# Side-chain replacements in a minibinder against a VOC domain-containing protein

The starting design was a 73-residue minibinder that laid two helices across the strands and neighbouring loops of its target, a VOC domain-containing protein. All structures and effects on binding described here were computed, not measured in a laboratory.

Target sequence: MSQVQENAGGIRSENCQAITPHLVCAGAADAIDFYKKAFGAEEEMRLVGANGKLMHAAVRVGNARFMLVDELPEWGSSSPITLGGSPVTIHLYVADVDAFVERAVKAGAILRMPVEDMFWGDRYGIIEDPFGHKWSVATHKRDMSEREIKEAMKKFMPSSDHAS

Starting binder sequence: GLSPAQVEQVIASMGGRMRLFLLNAKTEKIDSTYEKLKEFFLAAIEGEFSEENRQRLIRVLEETREEVKEEKQ

Structure prediction before any mutation:
């Protein structure tokens, strides 16, 4: 009878997430401001050290949390900016990826892959935030759009190297 | 205040960072590096942790120092 409650308006459990990203940022306080503006994130906490750097912080985007800290490169904790890149892309599902990506780009993100309909039934794009972290963002399409897309995509994608 | 899950995440985060920083320190500087970082971390949780949770953090940090010292010997 009851539907899946993951989006059931306002009720949140602080359950333990099996995976929680822990981002190192050059300027974590500014990163929180960006995630609030770009992702509609809500700040859950910040712990500020003596030098004004964030020693721990957590934000929530939708039903998920991630954590962040300021980099301390002199002690071996470096951001993507200091490292010259990041090998990780964090995947986000959102209600409207077109609006989300537009908002994020206006807030300072770099569009790395334009938002497109993908053969697997998602509308999907990739952005890089100003702190060097990468985000793939998608809206899952369901029955109407999935029917036509599934029919068109099923046979061409298995191993054709056409998938992209 | 912080939830129990948030406290656990902070303790795990600070413990892991302490380990990384002490492993990067020269062996003869481990204790002095430890004391600086301990004060830095404790200042960051001031007003946010209960005394019980503050002591839990201290125990994790002390254990981390001893483990690193053993590994580098």

On the binder's first helix, Q6, Q9 and V10 covered the target's strand residues M45, L47, H56 and M67, while R17, F21 and N24 reached target V69 and the loop bearing L72, W75 and S77. On the second helix, L37 met target W75, and F40, F41 and A44 gathered around target M55. Binder loop residues L2 and E48 rested against target M45 and L47, respectively.

## 1. Candidate A44R

Binder A44, on the second helix, sat against target L47 and M55. With arginine there, the candidate scored below the starting design. It could not be placed reliably on the target, plausibly because a long, charged side chain fitted poorly against these hydrophobic residues.

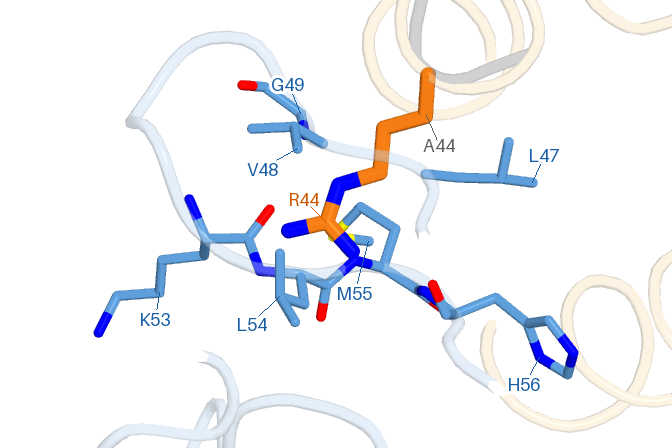
A44R laid onto the earlier design's pose near target L47 and M55, with the old side chain gray, the new one orange and target residues blue. Throughout, dashed lines are the polar contacts of just the one model drawn; some don't hold up in repeat predictions, and the text doesn't count them.

## 2. Candidate R17L

From the first helix, binder R17 lay against target V69 and hydrogen-bonded to S77. Leucine was predicted to impair binding. No dependable pose emerged, leaving either lost polar character or leucine's branched shape as a possible cause.

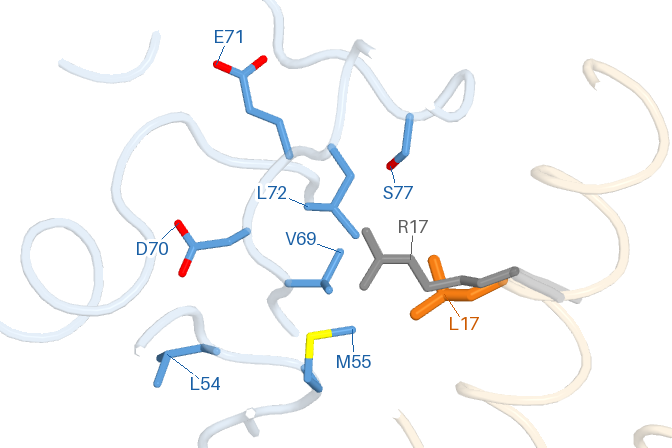
R17L beside target V69, D70, L72 and S77.

## 3. Candidate A44M

Methionine took the place of the binder alanine that touched target L47 and M55. This candidate underperformed the starting design in silico, and its placement was uncertain. Since a hydrophobic side chain had fared poorly as well as a charged one, the limit here was probably space.

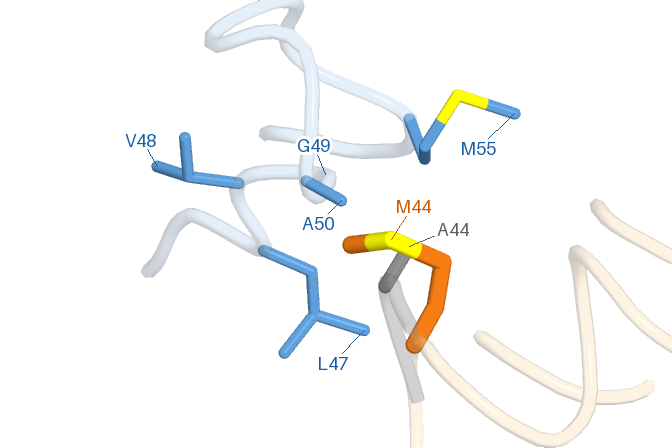
A44M with target L47, V48 and M55.

## 4. Candidate Q6R+L37Y

Binder Q6 rested on target M45 from the first helix, and L37 on target W75 from the second. Together, the replacements were expected to hurt. Both added bulk at existing contacts, but without a trustworthy pose or separate tests, neither could be singled out.

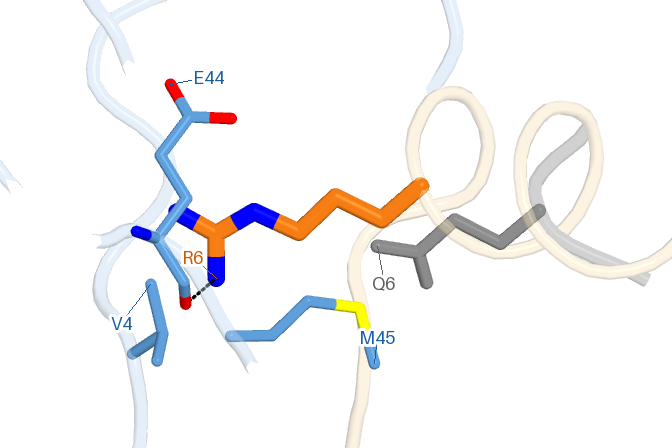
Q6R near target E44 and M45.

## 5. Candidate R17M

Binder R17, the partner of target V69 and S77, became methionine. The candidate scored about level with the starting design, which remained the best design so far. Methionine kept the V69 contact without the hydrogen bond, while binder F40 and A44 lost touch with target A50 and L47, respectively. The charge thus seemed dispensable, making shape the likelier problem with leucine.

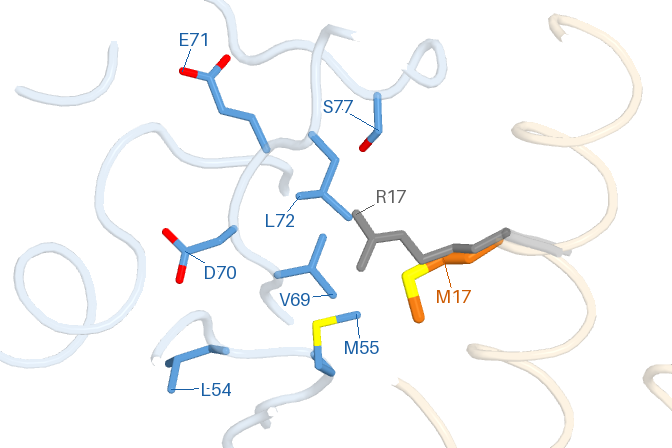
R17M among target V69, L72 and S77.

## 6. Candidate V10L

On the first helix, binder V10 nestled among target M45, L47 and H56. Leucine scored below valine. The model offered no firm arrangement for the complex; perhaps the site was too snug for an extra carbon.

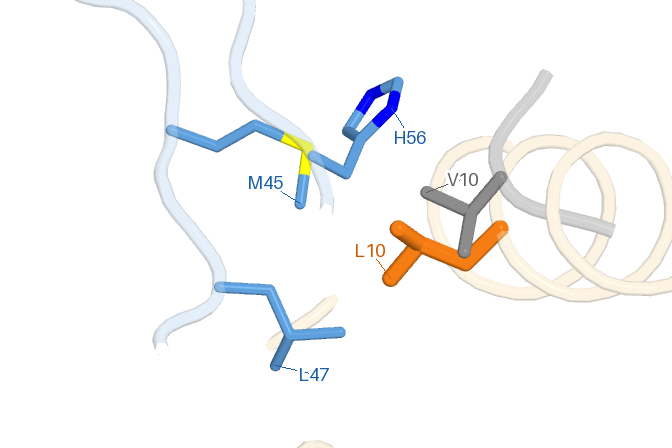
V10L facing target M45, L47 and H56.

## 7. Candidate Q6V

Binder Q6, which leaned on target M45, was replaced alone by valine. The prediction was for impaired binding, with no well-defined pose. Valine is shorter than glutamine and less suited to a helix, and either property might have mattered.

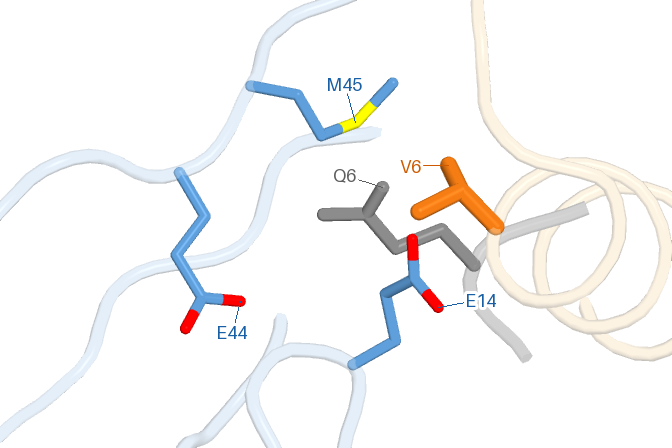
Q6V next to target E44 and M45.

## 8. Candidate I45L

Binder I45, on the second helix, only grazed target L47. Changing it to leucine made no appreciable difference in silico and was not carried forward. Leucine did settle against L47, but that contact apparently added little.

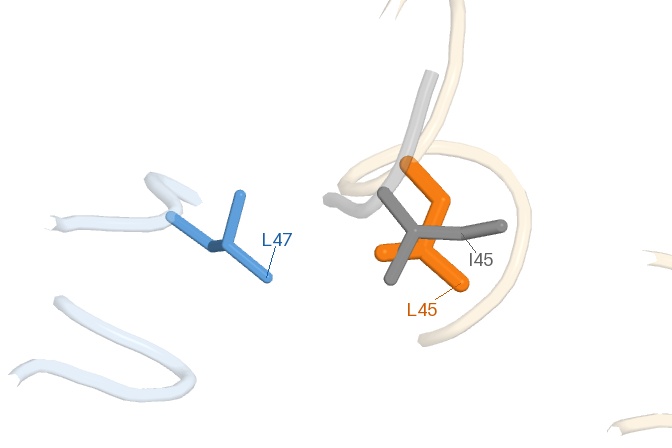
I45L alongside target L47.

## 9. Candidate F40N

The ring of binder F40, on the second helix, lay against target M55 and loop residues A50 and N51. Asparagine was predicted to improve binding, and this candidate became the best design so far. N40 kept those contacts and added hydrogen bonds to the backbone of A50 and N51. The loop probably preferred a partner for its polar backbone groups, which phenylalanine could not supply.

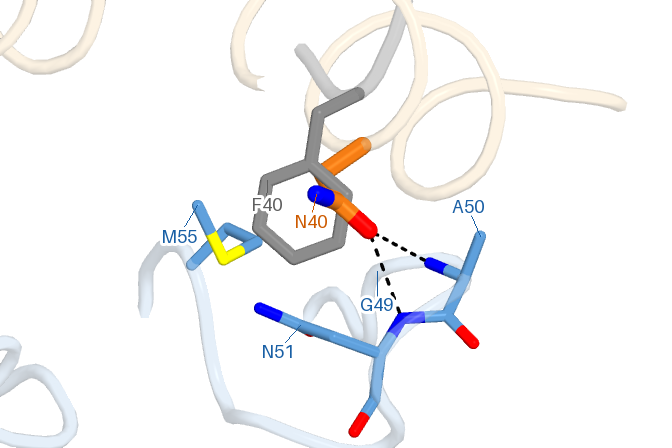
F40N by target G49, A50, N51 and M55.

## 10. Candidate Q9L+L20Y

Both replacements fell on the first helix. In the F40N design, binder Q9 touched target H56 and M67 and hydrogen-bonded to H56, while L20 merely brushed target W75, G76 and S77. The pair scored far below the best design so far and gave no reliable pose. Leucine could not have kept the hydrogen bond, and tyrosine may have crowded the loop, but their effects were not separated.

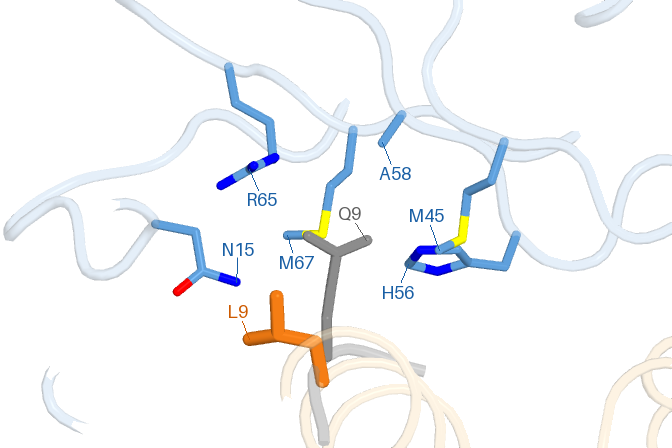
Q9L near target H56, R65 and M67.

## 11. Candidate Q9E+K36E

Glutamate replaced both binder Q9, beside target H56 and M67, and K36, which lay on target W75 from the second helix. This candidate outperformed the F40N design by a wide margin in silico, and both replacements were carried forward.

E9 preserved glutamine's contacts and added a salt bridge to target R65, while E36 still rested on W75. The salt bridge was the most evident explanation, since glutamate offers nearly the same shape with a complementary charge, though K36E may also have contributed.

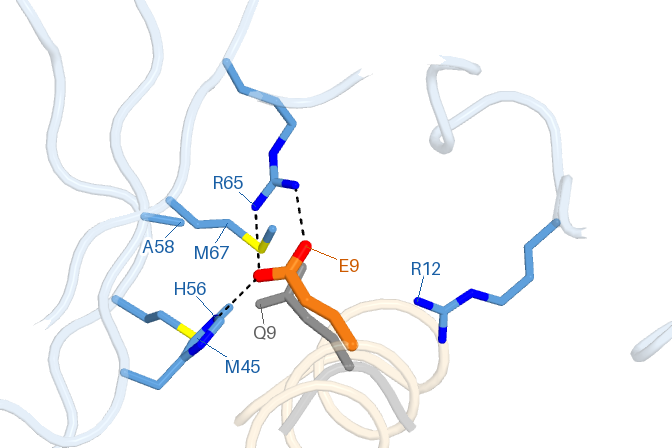
Q9E with target M45, H56, R65 and M67.

## 12. Candidate F21A

Binder F21, on the first helix, pressed against target L72, W75 and S77. Trimming it to alanine was expected to help, and the candidate became the best design so far. A21 touched only W75, but binder R17 now reached target L72, and binder L20 settled on target G76 and S77. Binder N24 lost its hydrogen bond to the W75 backbone. Removing the ring may have let neighbouring side chains fit the loop better.

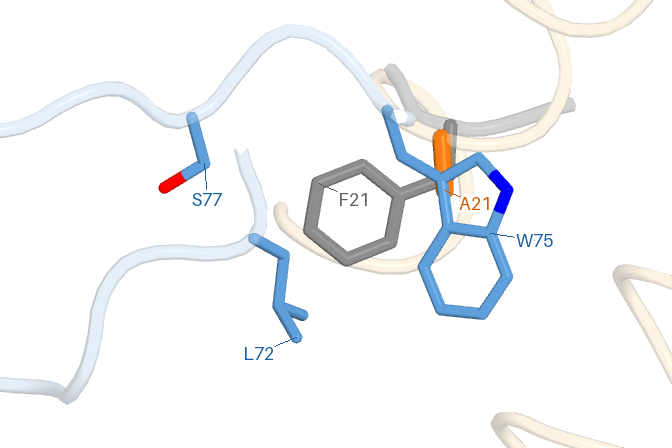
F21A opposite target L72, W75 and S77.

## 13. Candidate N40E

Binder N40 hydrogen-bonded to the backbone of target A50 and N51 and touched N51 and M55. Glutamate left predicted binding essentially unchanged, so asparagine stayed. E40 bonded to the same stretch of backbone and also lay against A50, suggesting that hydrogen bonding mattered more here than charge.

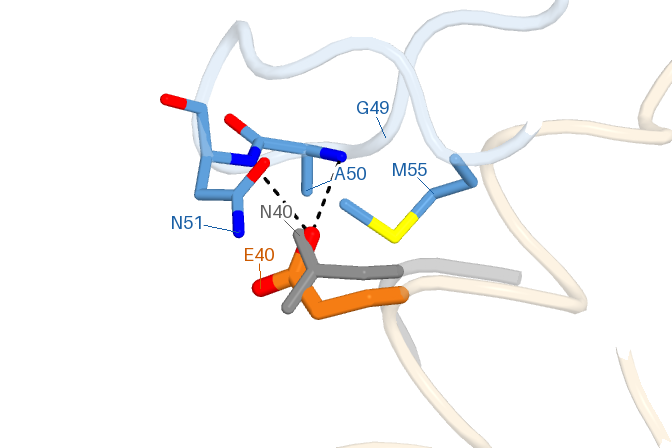
N40E beside target A50, N51 and M55.

## 14. Candidate R17Q+N40E

The same replacement at the target's A50–N51 loop was paired with glutamine at binder position 17. By now R17 touched target V69 and L72 and hydrogen-bonded to S77 and the backbone of M55 and D70. The candidate scored on a par with the best design so far and was not kept. E40 behaved as before, whereas Q17 retained only the bond to M55, again implying that much of arginine's network was optional.

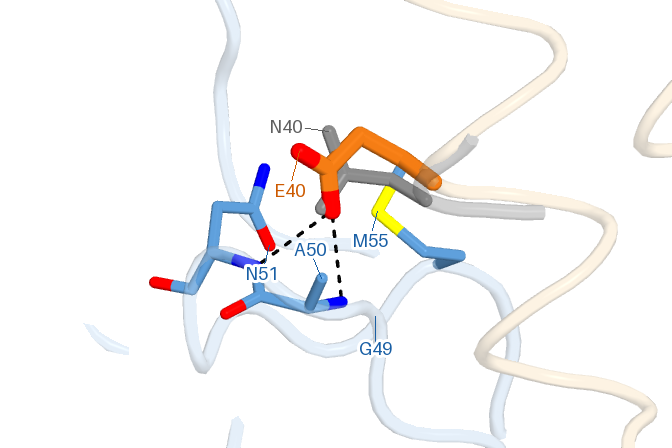
The N40E replacement of this pair, near target G49, A50, N51 and M55.

## 15. Candidate E9L+E36R

Binder E9 engaged target H56, R65 and M67, and binder E36 lay on target W75. Replacing both was predicted to impair binding severely. L9 made only glancing contact with M67, losing the hydrogen bond and salt bridge, while R36 stayed on W75.

Elsewhere, binder S13 no longer lay against target H56, R17 lost its bond to the target's M55 backbone, and L2 gained contact with target M45. These shifts pointed toward position 9, although the charge reversal at 36 could not be excluded.

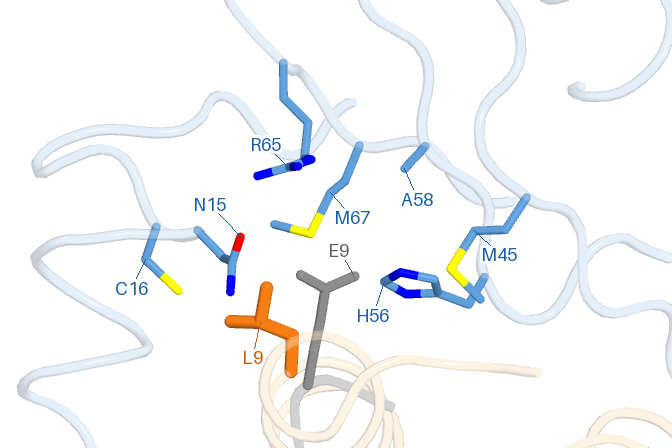
E9L facing target H56, R65 and M67.

## 16. Candidate A43V

On the second helix, binder A43 touched target loop residues G49 and A50. Valine was expected neither to help nor to hurt, and alanine was retained. The contacts were unchanged, so this position seemed to have spare room but little to gain from filling it.

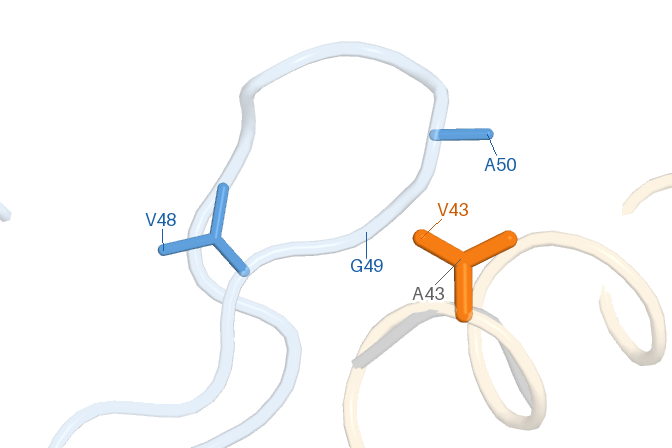
A43V next to target V48, G49 and A50.

## 17. Candidate E8Q+E9K

Binder E8, on the first helix, had no lasting contact with the target, whereas E9 bonded to target H56 and R65. The candidate scored far below the best design so far. Q8 likewise found no steady partner, K9 only skimmed H56, and binder L2, S13 and R17 changed contacts as in candidate 15. Lysine was probably repelled by target R65, though its effect was not isolated from that of E8Q.

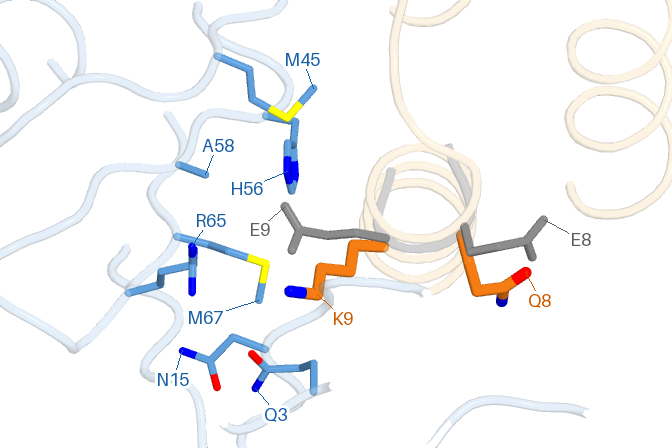
E8Q+E9K with target H56, R65 and M67.

## The best design and what the target wants

The best design overall was candidate 12, carrying Q9E+F21A+K36E+F40N. It scored far above the starting design, and its interface was predicted with confidence.

Final binder sequence: GLSPAQVEEVIASMGGRMRLALLNAKTEKIDSTYEELKENFLAAIEGEFSEENRQRLIRVLEETREEVKEEKQ

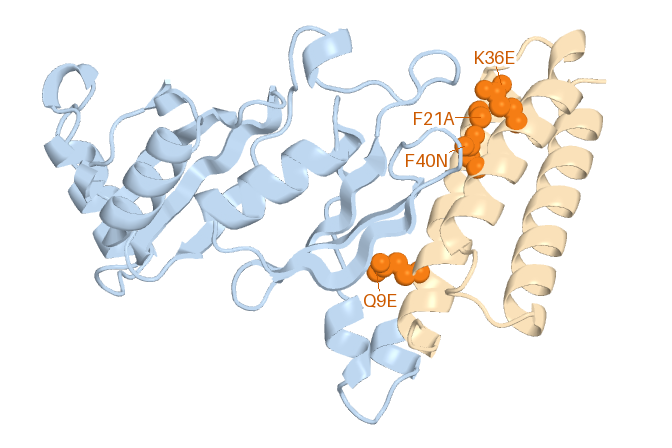
The whole final complex, with the target pale blue, the binder pale orange and the side chains of Q9E, F21A, K36E and F40N as orange spheres.

The predictions favored glutamate at binder position 9, facing target H56 and R65. Every candidate with leucine or lysine there fell sharply, although this position was never changed alone. At binder position 40 they favored a polar side chain, asparagine or glutamate, able to hydrogen-bond to the target's A50–N51 backbone.

Elsewhere, fit appeared to count for more than added hydrophobic bulk. The predictions favored binder alanines at 21, against target W75, and at 44, against target L47 and M55, along with V10 and Q6 over target M45. Binder position 17 accepted flexible arginine, methionine or glutamine, and positions 43 and 45 tolerated conservative replacements without gain. The choices to avoid, by these predictions, were larger residues at 10, 21 and 44, valine at 6, leucine at 17, and a hydrophobic or positive side chain opposite target R65.